Student: The target is a bacterial Fido domain-containing protein: MQSAIVAGEFDGRTFDEDLLLELHRRICADLIPDIAGRWRTTDVVVGDHEPPAYPLVPQRMREYALDLQTRLASLPQEPDDLWLETLAFAEGRLLSIHPFADFNGRVSRVFVDLLTRVLRLPDVDPTPDAGEPTARYLTALRAADRNDWRALMDIWRRRIEEALP

The starting minibinder is: DLDAILARASRSILLALLRMALRSPATEIPGSIKVLVPSLEGDARIMYVDPEFIREMEERIARADPENRPFLQEFLDALKKKLEEEQQ

The two are predicted to dock like this:
């Protein structure tokens, strides 16, 4: 997957539900073809978080994609807190919905990596273990479930600062 | 009991359980139990198990990789026991 990103295979794509489905298909079609490129048809739990019931996932993902596109279109020319909030929304809301039967973390990391490239941000490693304690990250995700982006914005600020030369 | 068994599941077992969970009831129905099965990434999937699904599992275990059958049978036996306890 990462070498396809470096080769520009996803350049020019709209950041929407179709891109997410394609990323998921590419990540897991060889291992688990039965789920690849499809929204989950079962319910899931993530620690204490209960994502939307599976019949709601298509609607929640459409709403997510439209909201993300509006946020991207509204970004100021200079990076500021609105850029951080958009990144926090892109990561946090996606993981809050948890739209796939598996590999939600992997898809989220690739999707957000593509987004940082389009925004011309430094190459950030959003891997949960990359200098960020797991407990702090999980706490930030739970706050994002309540539309409180501040903790995840702080994590994004640190990711970007650490990636600068 | 079920959690202890699942904590020992290999990646191959988790893949087999994912495939089985895709055929379980999509929502809780009368007479089913709710079982949390680890995903390959470590979060959990919900598997609803009723008597009809137990028969489906028996068929799938019979066709499963022989190396996986003992583990899957142990898990199935634990599910049967839990299902019987919930039908009090």
């Amino acid at each position: 997957m990462q070498s396809a990103i470096v080769a520009g295979e996803f350049d020019g794509r709209t950041f929407d539900e179709d891109l997410l489905l394609e990323l998921h298909r590419r990540i897991c079609a060889d291992l688990i073809p039965d789920i690849a490129g499809r929204w989950r048809t079962t319910d899931v739990v993530v620690g204490d978080h209960e994502p939307p019931a599976y019949p709601l996932v298509p609607q929640r993902m459409r709403e997510y994609a439209l909201d993300l596109q509006t946020r991207l279109a509204s970004l100021p020319q200079e990076p500021d807190d609105l850029w951080l909030e958009t990144l926090a929304f892109a990561e946090g809301r996606l993981l809050s919905i948890h739209p796939f039967a598996d590999f939600n973390g992997r898809v989220s990391r690739v999707f957000v990596d593509l987004l940082t490239r389009v925004l011309r941000l430094p190459d950030v490693d959003p891997t949960p273990d990359a200098g960020e304690p797991t407990a702090r990250y999980l706490t930030a995700l739970r706050a994002a479930d309540r539309n409180d982006w501040r903790a995840l914005m702080d994590i994004w600020r640190r990711r970007i600062e650490e990636a600068l030369p | 009991d079920l959690d202890a068994i699942l904590a020992r599941a290999s990646r191959s077992i988790l893949l087999a359980l994912l495939r089985m969970a895709l055929r379980s009831p999509a929502t809780e129905i009368p007479g089913s139990i709710k079982v949390l099965v680890p995903s390959l990434e470590g979060d959990a999937r919900i598997m609803y198990v009723d008597p009809e699904f137990i028969r489906e599992m028996e068929e799938r275990i019979a066709r499963a990789d022989p190396e996986n059958r003992p583990f899957l049978q142990e898990f199935l036996d634990a599910l049967k026991k839990k299902l019987e306890e919930e039908q009090q």

Tutor: All structures and binding outcomes here are computed, not measured.

Student: Does Arg45His make the binder bind the target better?

Tutor: No, predicted binding stays about the same. On the binder's second strand, Arg45 forms a salt bridge with target Asp102. Histidine instead packs against target Ala101 and hydrogen-bonds to its backbone, while binder Arg19 loses a hydrogen bond to target Leu31. The changes seem to balance, and the starting design remains the reference.

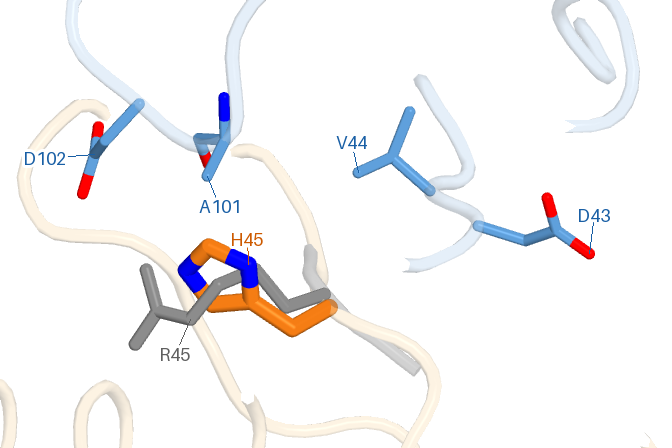
Arg45His, with the old side chain in gray, the new one in orange, and target residues including Ala101 and Asp102 in blue. Throughout, dashed lines are the polar contacts of just the one model drawn; the text counts only contacts that most of the models share.

Student: What is the verdict on Leu18Asn?

Tutor: Highly detrimental, by prediction. Leu18, on the binder's second helix, rests against target Ile32 and Ile35. With asparagine, no reliable bound arrangement emerges, probably because a polar amide suits that greasy patch poorly.

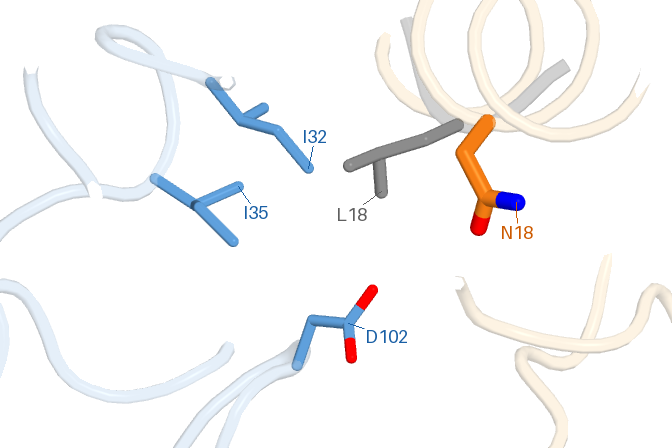
Leu18Asn with target Ile32 and Ile35.

Student: Would Leu22Gly/Ile46Leu/Tyr48Arg bind better or worse than the reference?

Tutor: Far worse, in the model, and its placement is uncertain. In the reference, binder Leu22 touches target Ile35, binder Ile46 pairs backbones with target Asp43, and binder Tyr48 has no consistent contact. Glycine removes a hydrophobic side chain and may loosen the helix, but no single mutation can be blamed.

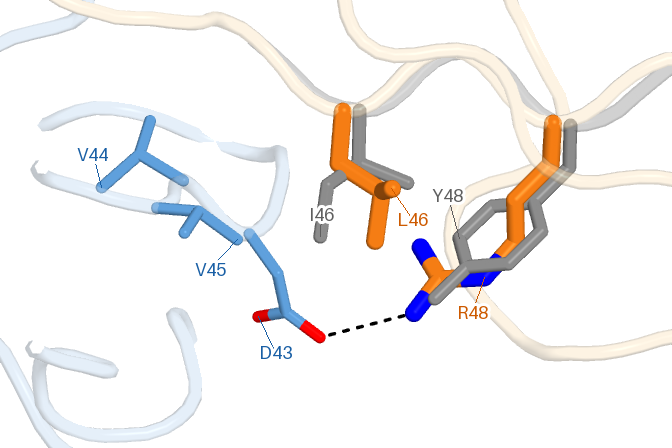
Ile46Leu and Tyr48Arg with target Asp43, Val44 and Val45.

Student: Does Leu15Ile/Arg45His/Ile46Val improve recognition of the target?

Tutor: Yes, predicted recognition improves, and this becomes the reference. In the binder's second helix, Ile15 covers target Leu31 and Ile32 as leucine did. His45 again trades the salt bridge for target Ala101. Binder Val46 keeps the backbone pairing with target Asp43 but no longer reaches target Val45. Histidine alone was neutral, so the other mutations or the combination presumably matter, though the contacts do not show how.

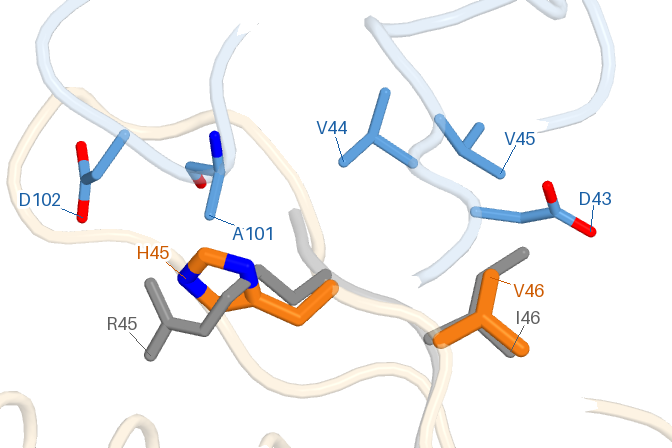
Ile46Val and Arg45His with target Asp43, Val45, Ala101 and Asp102.

Student: Could Thr27Val/Leu40His/Glu41Phe weaken the interaction?

Tutor: Yes, it likely weakens it greatly, leaving no dependable model of the complex. Binder Thr27 only grazes target Tyr54, but loop residues Leu40 and Glu41 both hydrogen-bond through the backbone to target Asp102 and pack on Phe103. Glu41 also bonds to the backbone of target Asn104, Gly105 and Arg106, which a phenyl ring cannot do. That is a plausible cause, though not an isolated one.

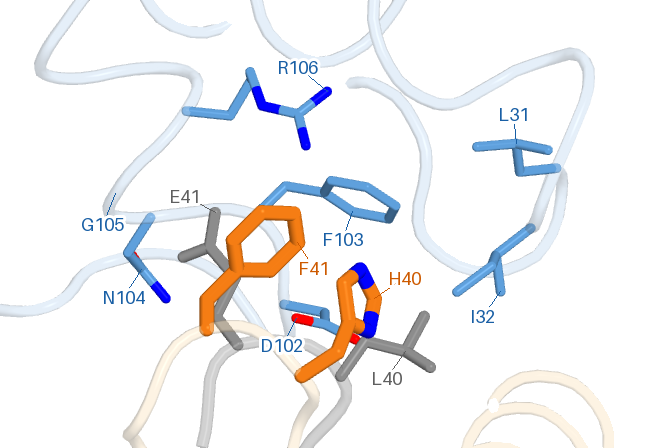
Glu41Phe and Leu40His with target residues Asp102 through Arg106.

Student: Does Ala26Pro make it bind better?

Tutor: Yes, predicted binding goes up. Both residues sit in a binder loop and lean on target Tyr54. Proline may fit the aromatic ring more snugly or stiffen the loop in a useful shape. The reference now includes Pro26.

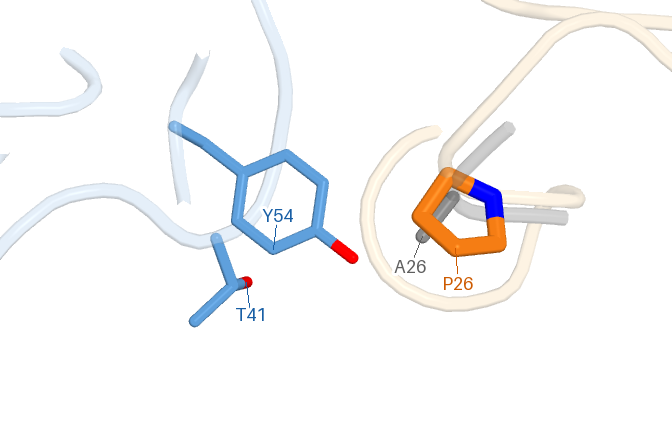
Ala26Pro with target Thr41 and Tyr54.

Student: And the verdict on Leu22Phe?

Tutor: Detrimental, as modelled. Phenylalanine keeps this helix position's contact with target Ile35 and also reaches target Ala101. The ring may be too bulky for the space, so an added contact need not mean a better fit. Leu22 stays.

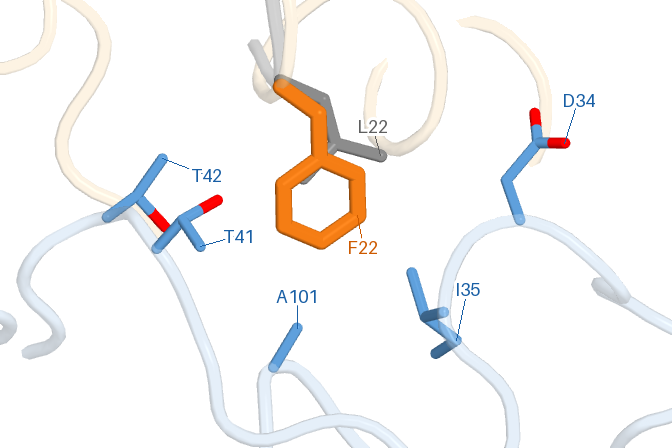
Leu22Phe with target Ile35 and Ala101.

Student: Would Arg11Leu/Glu41Tyr bind better or worse than the reference?

Tutor: The prediction is far worse. Binder Arg11 only brushes target Leu31, and leucine there makes no lasting contact. Tyr41 lies against target Phe103 and Arg106 but loses glutamate's hydrogen bonds to Asp102 and the Asn104 to Arg106 backbone. I suspect that loss matters most, although both mutations could contribute.

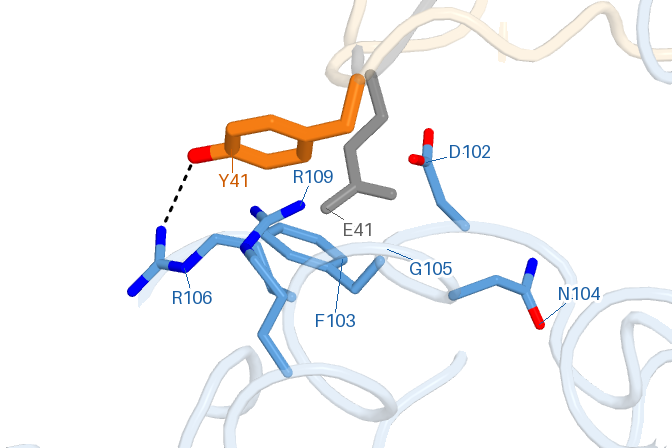
Glu41Tyr with target Asp102, Phe103, Asn104, Gly105 and Arg106.

Student: Does Ala44Tyr improve recognition?

Tutor: No, computed recognition is essentially unaffected. This binder strand residue pairs with target Val45 through the backbone, which either side chain allows. The ring adds no contact, and the reference keeps alanine.

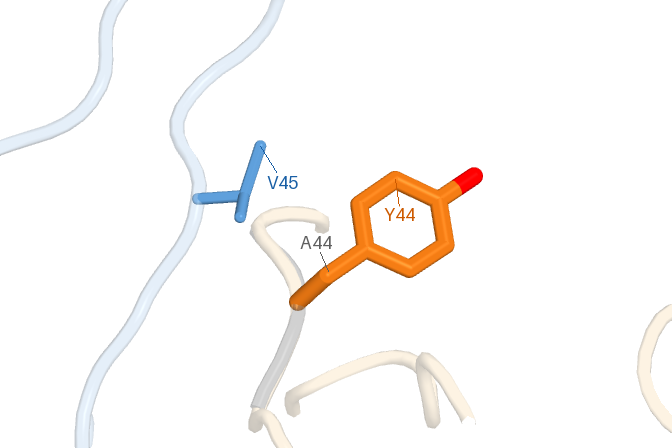
Ala44Tyr with target Val45.

Student: Could Thr27Val/Val46Asn weaken the interaction?

Tutor: Yes, a large weakening is predicted. Binder Val27 skims target Tyr54 as threonine did. Binder Asn46 keeps the pairing with target Asp43 but loses valine's packing on target Val44. Asparagine is polar and less suited to a strand, which could explain the drop, though Val27 is not cleared.

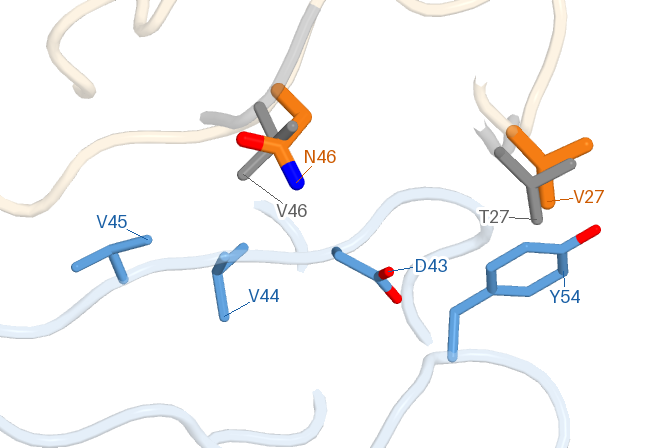
Val46Asn and Thr27Val with target Asp43, Val44 and Tyr54.

Student: Does Arg19Phe/Asp43Val make it bind better?

Tutor: No, it is predicted to bind far worse. On the helix, Phe19 replaces a salt bridge to target Asp34 with packing on Ile32 and Asp34. On the strand, binder Val43 adds contact with target Val44 but loses aspartate's hydrogen bond to target His98. Binder Ile15 and Leu22 also slip off their partners, and Glu41's bonds rearrange. The added hydrophobic contact apparently cannot repay these losses, whichever mutation causes them.

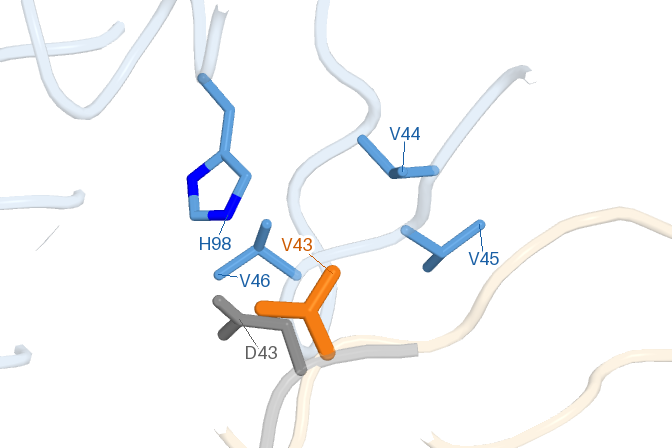
Binder Asp43Val with target Val44, Val46 and His98.

Student: What is the verdict on Ser39Asn/Ala44Tyr?

Tutor: Beneficial, by prediction, and both mutations enter the reference. Ser39, on the binder's first strand, hardly reaches the target. The longer asparagine hydrogen-bonds to the backbone of target Ala101, a bond that binder His45 now gives up, and packs on target Asp102. Tyr44 keeps its backbone pairing. Since tyrosine alone was neutral, Asn39 probably supplies the gain.

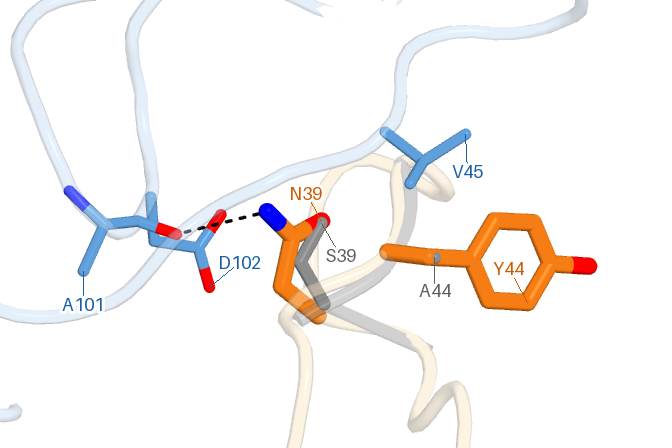
Ala44Tyr and Ser39Asn with target Val45, Ala101 and Asp102.

Student: Would Lys34Arg bind better or worse than the reference?

Tutor: Neither; the model puts it about level. Lys34, on the binder's first strand, has no regular partner, and arginine only skirts target Val45 and Glu50, without forming a salt bridge. Lysine stays.

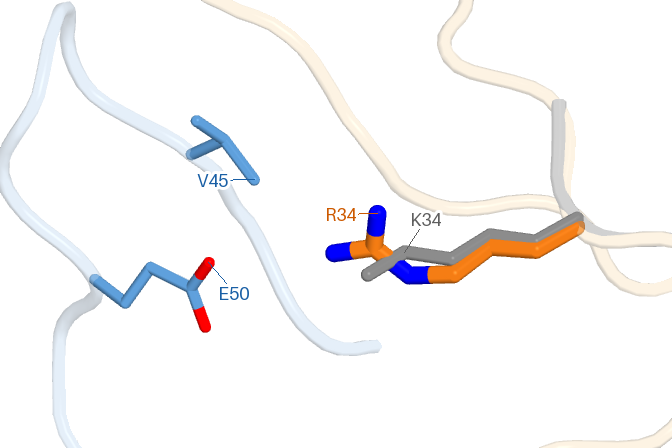
Lys34Arg with target Val45 and Glu50.

Student: Does Glu41Thr improve recognition?

Tutor: No, predicted recognition worsens sharply. Threonine hydrogen-bonds to target Asp102, still touches Phe103, and removes a negative charge near that aspartate. Yet the bonds to target Asn104, Gly105 and Arg106 vanish. Backbone NH groups at the start of a helix, like these, make a good nest for a carboxylate, and threonine is short and uncharged.

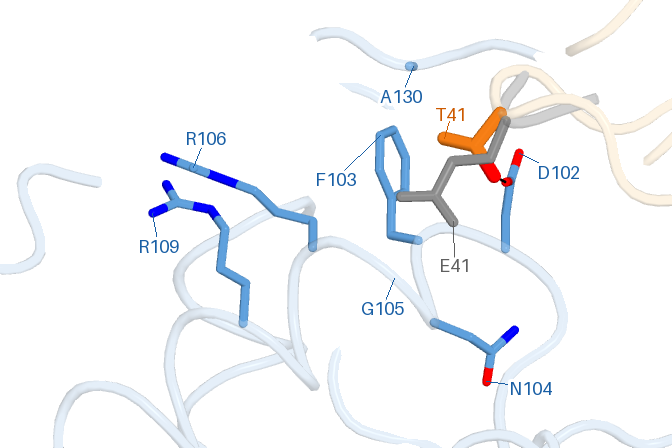
Glu41Thr with target residues Asp102 through Arg106.

Student: Could Ala21Val weaken the interaction?

Tutor: Unlikely; it is expected to strengthen it. Ala21, on the binder's second helix, scarcely meets target Thr42, whereas valine packs against it, apparently filling a small gap. Binder His45 and Val46 also gain packing on target Ala101 and Val44, respectively. Val21 joins the reference.

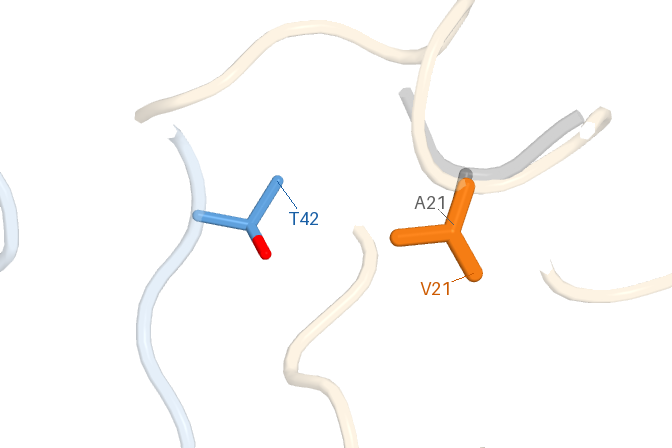
Ala21Val with target Thr42.

Student: Does Val46Thr make it bind better?

Tutor: No, modelled binding falls steeply. Binder Thr46 keeps the backbone pairing with target Asp43 but loses contact with target Val44, as asparagine did. Threonine is nearly valine's shape, with a hydroxyl replacing a methyl, so this position seems to need a nonpolar side chain.

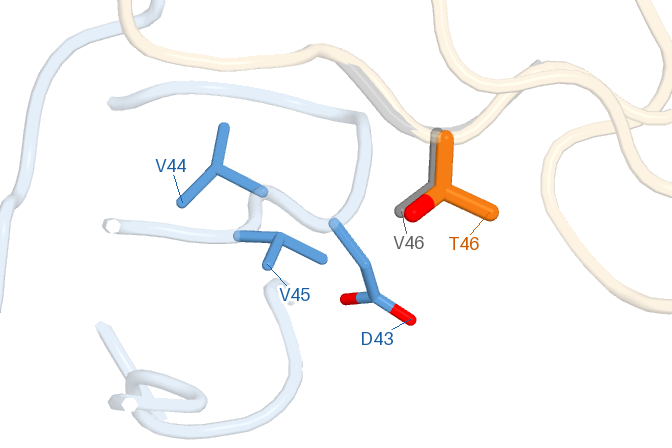
Binder Val46Thr with target Asp43, Val44 and Val45.

Student: And the verdict on Glu41Trp?

Tutor: Strongly detrimental in the prediction. Tryptophan retains only the packing on target Phe103, and binder Leu40 loses its packing on target Asp102. A new hydrogen bond from binder Asn39 to that aspartate does not compensate. As with the other replacements, the likely problem is that no carboxylate fills the backbone nest.

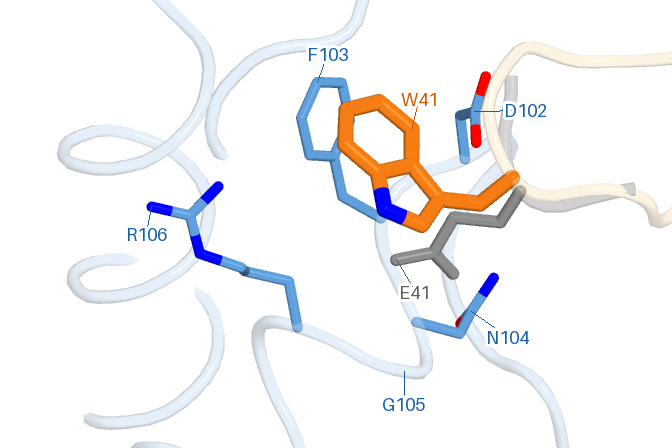
Glu41Trp with target residues Asp102 through Arg106.

Student: Which design comes out best overall?

Tutor: The one carrying Leu15Ile/Ala21Val/Ala26Pro/Ser39Asn/Ala44Tyr/Arg45His/Ile46Val. It is predicted to bind far better than the start, with a confidently modelled interface: DLDAILARASRSILIALLRMVLRSPPTEIPGSIKVLVPNLEGDYHVMYVDPEFIREMEERIARADPENRPFLQEFLDALKKKLEEEQQ

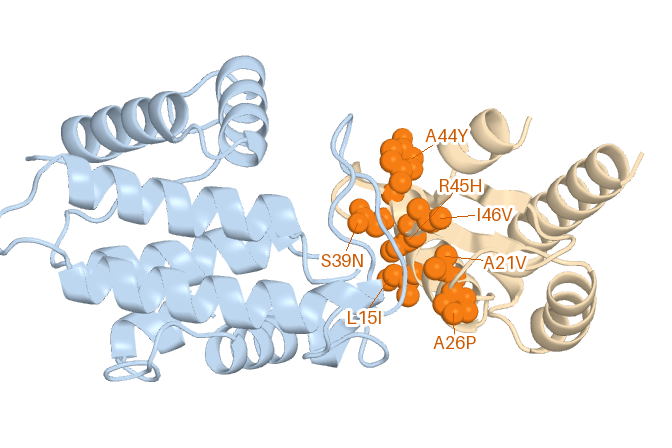
The final complex, with the target in pale blue, the binder in pale orange, and side chains that differ from the start as orange spheres.

Student: So what does this target want from a binder?

Tutor: The predictions favor a loop with Glu41 bonded to the backbone of target Asn104 through Arg106, and Leu40 against target Asp102 and Phe103. Just before it, they favor Asn39 reaching the backbone of target Ala101.

They also favor a strand paired with target Asp43 and Val45, with a nonpolar residue such as valine at binder position 46. Positions 34, 44 and 45 tolerate the swaps tried.

Along the helix, aliphatic Ile15, Leu18 and Leu22 cover the patch formed by target Leu31, Ile32 and Ile35, while Val21 meets target Thr42. In the following loop, proline suits position 26, against target Tyr54. Binder Arg19 and Asp43 seem worth keeping for their bonds to target Asp34 and His98, though they were only changed together.

The predictions argue against polar side chains at binder positions 18 and 46, a bulky ring at 22, and giving up Glu41 for either an aromatic or a short polar residue.